User: The target is a bacterial DUF2188 domain-containing protein: MTKRSNHHVVPHKDGWAVRRENSDRVSGTYPTQGDAIRGGREISKNQRTELVIHRPNGQIREKDSHGNDPSPPKG
The starting antibody Fv is: VH: QVQLQESGPGLVKPSETLSLTCTVSGGFSSNAYWSWIRQPPGKGLEWIGYILGKDTTIYNPSLKSRVTISVDTSKKQFSLKLSSVTAADTAVYYCARLRTSPEETSKEIWGQGTMVTVSS VL: QSALTQPASVSGSPGQSITISCTGTSSDFGDLDDASWYQQHPGKAPKFMIYDVSKRASGVSNRFSGSKSGNTASLTISGLQAEDEADYYCSSSNSNNRIAFGGGTKLTVL

Predicted complex (target, then binder):
Amino acid sequence: MTKRSNHHVVPHKDGWAVRRENSDRVSGTYPTQGDAIRGGREISKNQRTELVIHRPNGQIREKDSHGNDPSPPKG
Amino acid sequence: QVQLQESGPGLVKPSETLSLTCTVSGGFSSNAYWSWIRQPPGKGLEWIGYILGKDTTIYNPSLKSRVTISVDTSKKQFSLKLSSVTAADTAVYYCARLRTSPEETSKEIWGQGTMVTVSS
Amino acid sequence: QSALTQPASVSGSPGQSITISCTGTSSDFGDLDDASWYQQHPGKAPKFMIYDVSKRASGVSNRFSGSKSGNTASLTISGLQAEDEADYYCSSSNSNNRIAFGGGTKLTVL
């Protein structure tokens, strides 16, 4: 595949991580989901892919195609 | 079609380590939450923990000091070790696959369960 | 500390609708945005029924529906049938990456 992969915001130990789809290992670790979303949003924006945000039980909270959600800009 | 099967000893002595293996037939994905859940006889479900990929383990805090979940991708297996068992650890143990991809968010696959009794 | 509270039992007659509640008993389980429901017949593994409060799992009858209000999630089963007699568990997760199940509700169809 010459195309970039989606990234996932997933639970990781006592915090959260960004994980490339189909990777065995995380790409970066963060203390909160919000922090992981911000980090993952930069990757997905740069690669023009989706960011898939998980809940702690593995359910999909949201997909973020351009880094828009769940942290919408305020003001 | 993905199927999961628990295997391991049905009887474990107190203070020893309970060790179970879940064998996966079909797809084995790094995107899935490979999970263990237990149910004491006549009681409710208790989540034990899961492994995602090879480096992400999340454990129930009440069991965290005694639990290890690991994966062997070449054998399509993941395992549970629970150390220092007591009679309170007697239960049916289930393995389960949560989520493999966004397209499969509406599915969970559970094994049939295996009874483990902790007794002298 | 109990995480999710369900009634121990509920009952209904064939053709009726019934509702099973699941209440978060601590702030850790907040508004139950990821509430899930499982059905378990005797001797069987739990079956995944409802996720994200109100979405039906693959292959689940539209007689099963989920909802929530505040920190209480509800499973409603319409048109009760004999095969609906089972134990039902809610599940949710919290900010500390803990997953919990409710204590379970035995549904009897009379």
Where do they meet?

Expert: The site spans strand residues, including Val10, His12, Arg19 and His54, and the loops around Asp24 and Gln59. Antibody residues carry H: or L:, numbered sequentially along each chain; target residues have no prefix. All structures and outcomes here are computed predictions, judged at the interface, not measurements.

User: What do H:N31D and H:T105K do?

Expert: H:Asn31 in CDR-H1 hydrogen-bonds to Asn22, and H:Thr105 in CDR-H3 rests against Ile60. Predicted binding is essentially unchanged, so the start remains the running best. The aspartate keeps a bond to Asn22's backbone but sits near the like-charged Glu21, while the lysine finds no lasting partner.

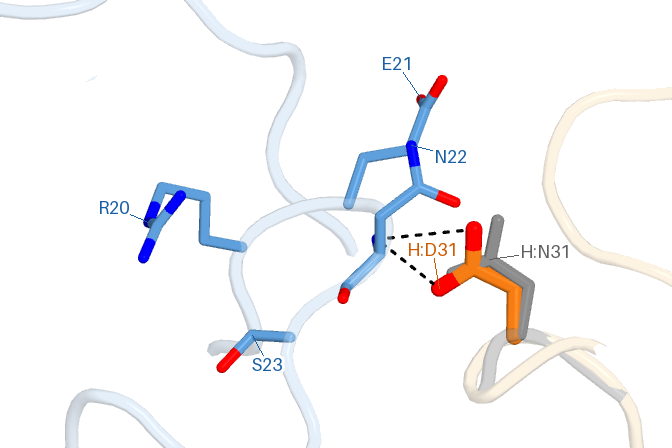
H:N31D beside Glu21 and Asn22, with the old side chain gray, the new one orange and target residues blue. Throughout, dashed lines are the polar contacts of just the one model drawn; the description keeps to bonds found in a majority of the models.

User: And H:G53M with H:K54H?

Expert: In CDR-H2, H:Gly53 grazes Arg19 and Asp24, while H:Lys54 forms a salt bridge and a backbone hydrogen bond with Asp24. The pair is predicted to impair binding. Methionine reaches Arg19, but histidine loses Asp24 and neighboring contacts disappear, suggesting a disturbed loop.

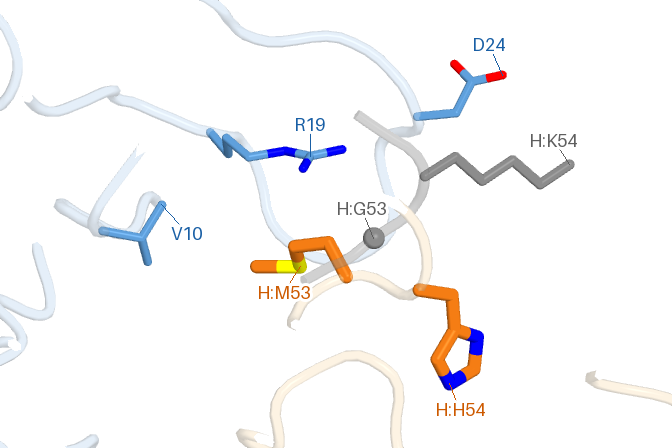
H:G53M and H:K54H with Val10, Arg19 and Asp24.

User: What about H:G53S and H:R99G?

Expert: Besides that glycine, this changes H:Arg99, which hydrogen-bonds to Gly58's backbone. Predicted binding stays about level, and neither mutation is kept. Bonds to Gly58, Arg19 and Asp24 are lost, perhaps offset by H:Leu98 settling against Gly58 and Gln59.

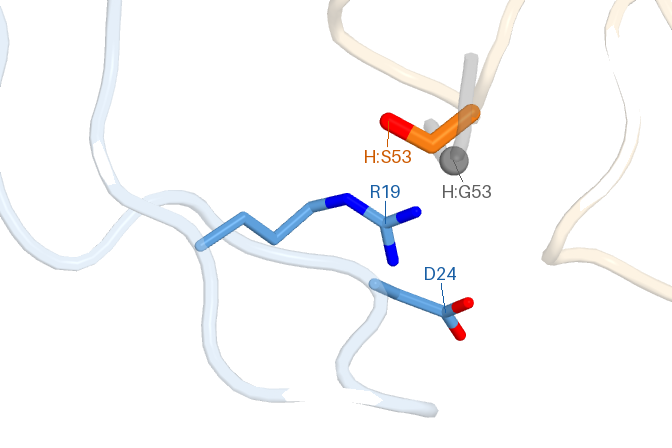
H:G53S with Arg19 and Asp24.

User: How do H:Y50H and L:D34M fare?

Expert: H:Tyr50 hydrogen-bonds to Pro56's backbone, and L:Asp34 in CDR-L1 lies against Arg55. This design is predicted to impair binding severely. No reliable pose emerges, but shortening the tyrosine or removing an acid beside arginine could be responsible.

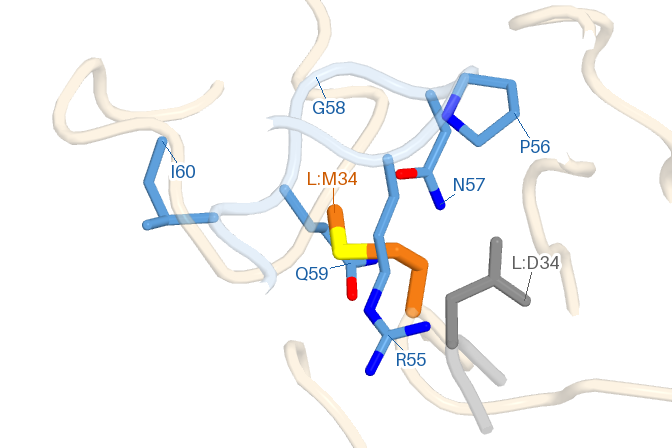
L:D34M laid onto the earlier design's pose, with target residues Arg55 through Ile60.

User: And H:D55N with L:S93N?

Expert: H:Asp55 salt-bridges Arg19, touches Arg25 and bonds to Val26's backbone; L:Ser93 in CDR-L3 meets Pro56. The mutations are predicted to impair binding greatly. The pose is uncertain, though asparagine cannot supply the charge that pairs with Arg19.

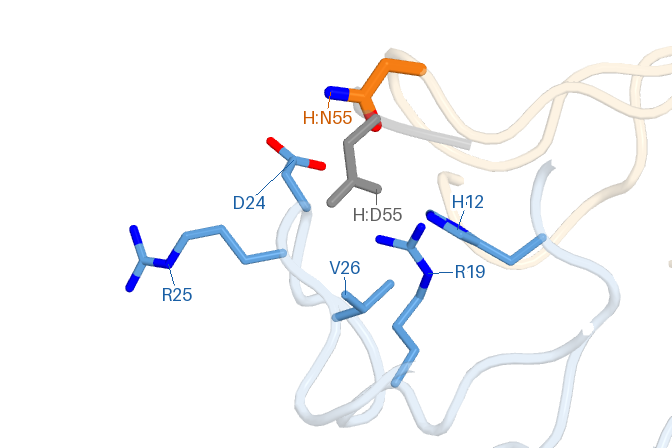
H:D55N with Arg19, Arg25 and Val26.

User: What happens with H:S30Y and H:Y50V?

Expert: H:Ser30 hydrogen-bonds to Asp24, and H:Tyr50 to Pro56. Together the changes are predicted to impair binding sharply, leaving no trustworthy pose. Both designs replacing H:Tyr50 suffer, hinting that its long reach matters, though neither isolates it.

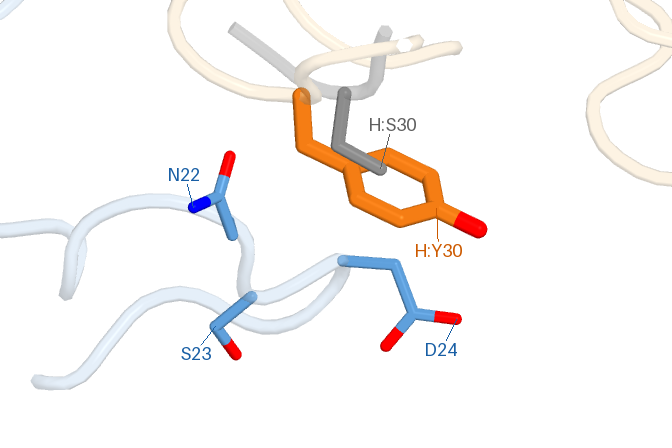
H:S30Y with Asn22, Ser23 and Asp24.

User: What of H:T56N and L:S93I?

Expert: H:Thr56 hydrogen-bonds to His12 and Arg19, while L:Ser93 adjoins Pro56. These are predicted to impair binding heavily. Placement is unreliable; asparagine may miss threonine's bonding geometry, or isoleucine may crowd the proline.

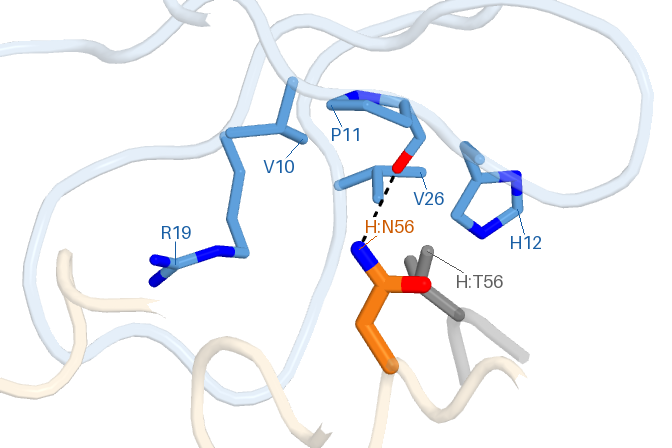
H:T56N with His12 and Arg19.

User: And H:I58L with H:T105R?

Expert: H:Ile58 lies along Pro11, His12 and Lys13, and H:Thr105 against Ile60. The combination is predicted to impair binding. Without a dependable pose, leucine's different branching and arginine's bulk both remain suspects.

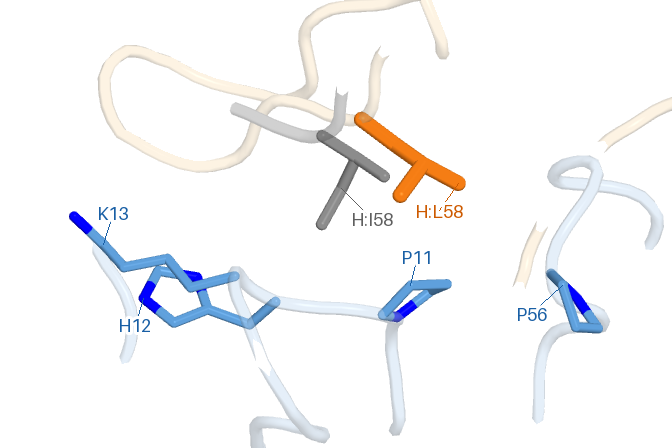
H:I58L with Pro11, His12 and Lys13.

User: How about H:L52H and L:D34N?

Expert: H:Leu52 nestles against Val10 and Arg19, its backbone bonding to the latter; L:Asp34 borders Arg55. This pair is predicted to impair binding drastically. The pose is unresolved, but polar histidine may suit Val10 poorly, and asparagine removes a charge near Arg55.

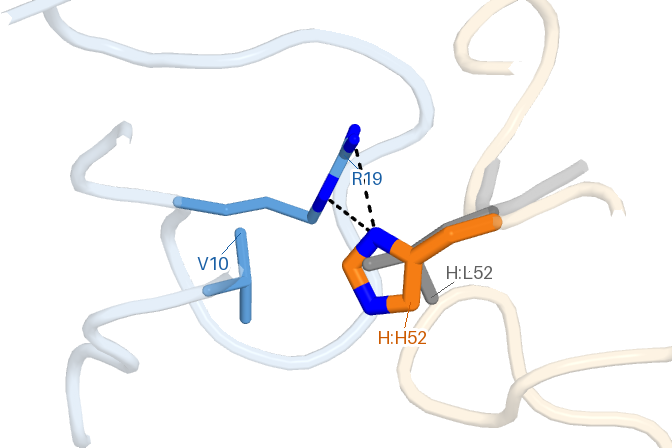
H:L52H with Val10 and Arg19.

User: And L:Y51F with L:N97H?

Expert: The framework residue L:Tyr51 touches Gln59, and L:Asn97 hydrogen-bonds to Gly15's backbone. Replacing them is predicted to impair binding. With the pose in doubt, contacts cannot explain why.

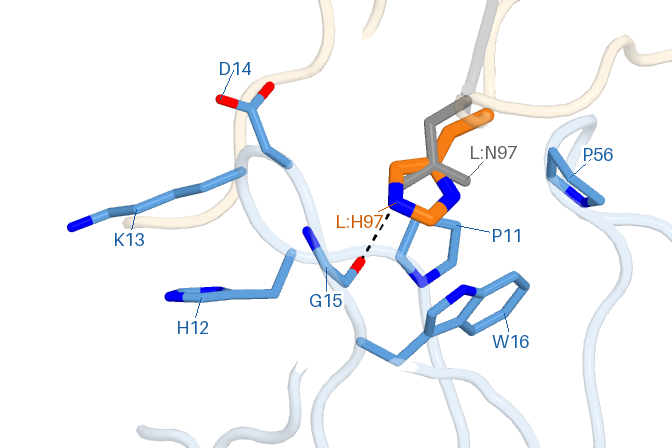
L:N97H with Pro11, Gly15 and their neighbors.

User: What do H:L52M and L:D34E do?

Expert: These again replace the leucine on Val10 and Arg19 and the aspartate beside Arg55. Though conservative, they are predicted to impair binding. Both side chains keep those neighbors and glutamate adds a bond to Asn57, but the backbone bond to Arg19 vanishes. Longer side chains may fit less snugly.

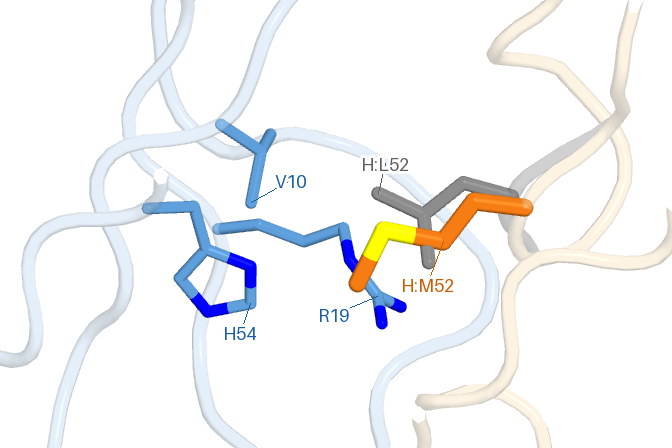
H:L52M with Val10, Arg19 and His54.

User: And H:D55V with L:S93Y?

Expert: The originals contact Arg19, Arg25 and Val26, and Pro56, respectively. This design is predicted to impair binding, and its pose is unsettled. Valine cannot form the salt bridge, but every H:Asp55 replacement also enlarges L:Ser93, so either could be responsible.

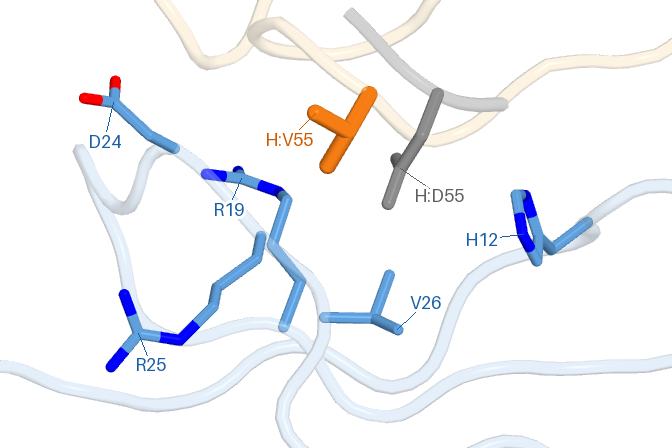
H:D55V with Arg19, Arg25 and Val26.

User: What about H:L98K and H:S101L?

Expert: In CDR-H3, H:Leu98 only brushes Asn57, and H:Ser101 has no stable contact. The pair is predicted to improve binding and becomes the running best. Lysine lies along Gly58 and Gln59, hydrogen-bonding to Gln59, while leucine reaches Glu21. Engaging these underused positions apparently outweighs lost light-chain bonds to Gln59.

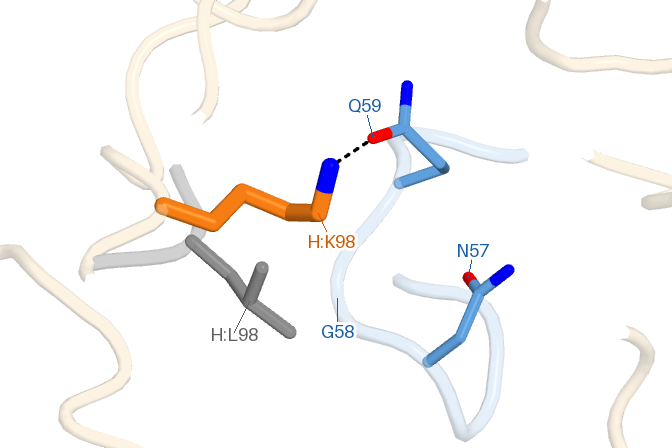
H:L98K with Asn57, Gly58 and Gln59.

User: And adding H:S30L and H:Y33F?

Expert: H:Ser30 touches and hydrogen-bonds to Asp24; H:Tyr33 bonds to His54 and leans on it and Gly58. The mutations are predicted to improve binding over the running best, and both are kept. The hydrogen bonds go but the packing stays, suggesting that fit matters more here than hydroxyl groups.

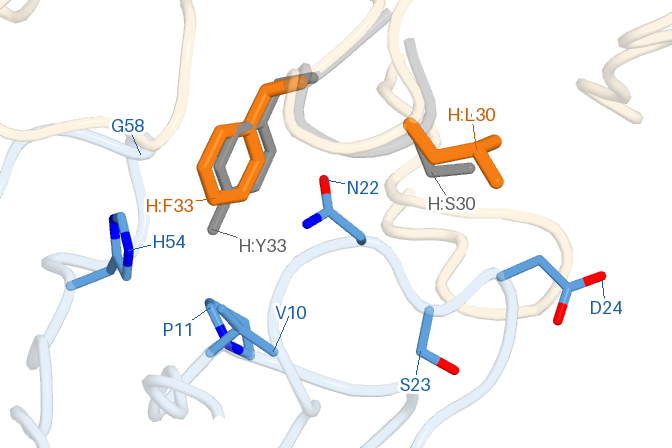
H:Y33F and H:S30L with Asp24, His54 and Gly58.

User: What about H:N31D with H:T105S?

Expert: H:Asn31 hydrogen-bonds to Asn22, and H:Thr105 now bonds to Gln59 through its backbone. This design is predicted to improve binding and becomes the running best. Aspartate holds Asn22's backbone and touches Glu21, which H:Leu101 leaves. Serine only skims Ile60, while L:Asp34 and L:Asp52 gain backbone bonds to Gln59. The smaller residue may let the light chain settle, but H:N31D's earlier neutral result had a different partner and background, so credit is unresolved.

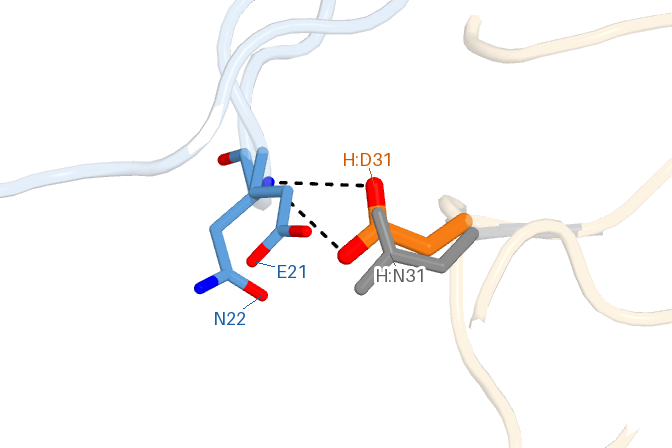
H:N31D with Glu21 and Asn22.

User: Which design is best overall?

Expert: This last one, carrying H:S30L, H:N31D, H:Y33F, H:L98K, H:S101L and H:T105S, is predicted to improve binding greatly over the start, with a confidently modelled interface. Its sequence is: VH: QVQLQESGPGLVKPSETLSLTCTVSGGFSLDAFWSWIRQPPGKGLEWIGYILGKDTTIYNPSLKSRVTISVDTSKKQFSLKLSSVTAADTAVYYCARKRTLPEESSKEIWGQGTMVTVSS VL: QSALTQPASVSGSPGQSITISCTGTSSDFGDLDDASWYQQHPGKAPKFMIYDVSKRASGVSNRFSGSKSGNTASLTISGLQAEDEADYYCSSSNSNNRIAFGGGTKLTVL

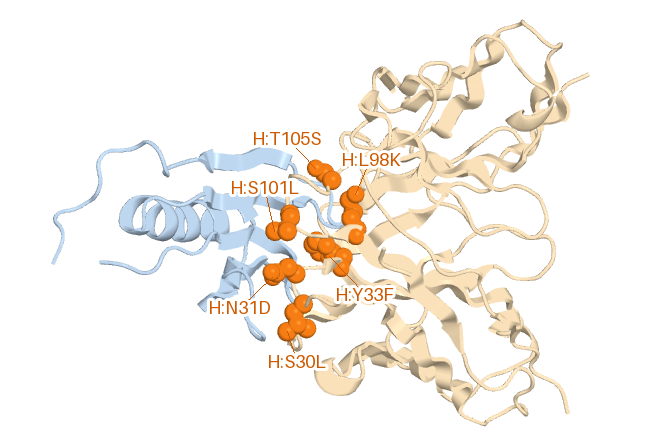
The final complex, with the target pale blue, the antibody pale orange and side chains differing from the start as orange spheres.

User: What does this target want from a binder?

Expert: The predictions favor an intact CDR-H2: H:Tyr50 reaching Pro56, aliphatic H:Leu52 and H:Ile58 against Val10 and Pro11, H:Thr56 bonding to His12, and complementary charges from H:Lys54 to Asp24 and H:Asp55 to Arg19. In the light chain, they favor aspartates at L:34 and L:52 near Arg55, a small residue at L:93, and L:Asn97 bonding to Gly15.

The modelled gains come from CDR-H1 and CDR-H3, with nonpolar H:Leu30 and H:Phe33 against Asp24 and His54, long H:Lys98 along Gly58 and Gln59, and small H:Ser105 near Ile60, where H:Pro102 also sits. The predictions argue against removing the paired charges, enlarging L:Ser93 or reshaping CDR-H2's contact residues, even conservatively. Because mutations come in pairs, each single-position preference remains an inference.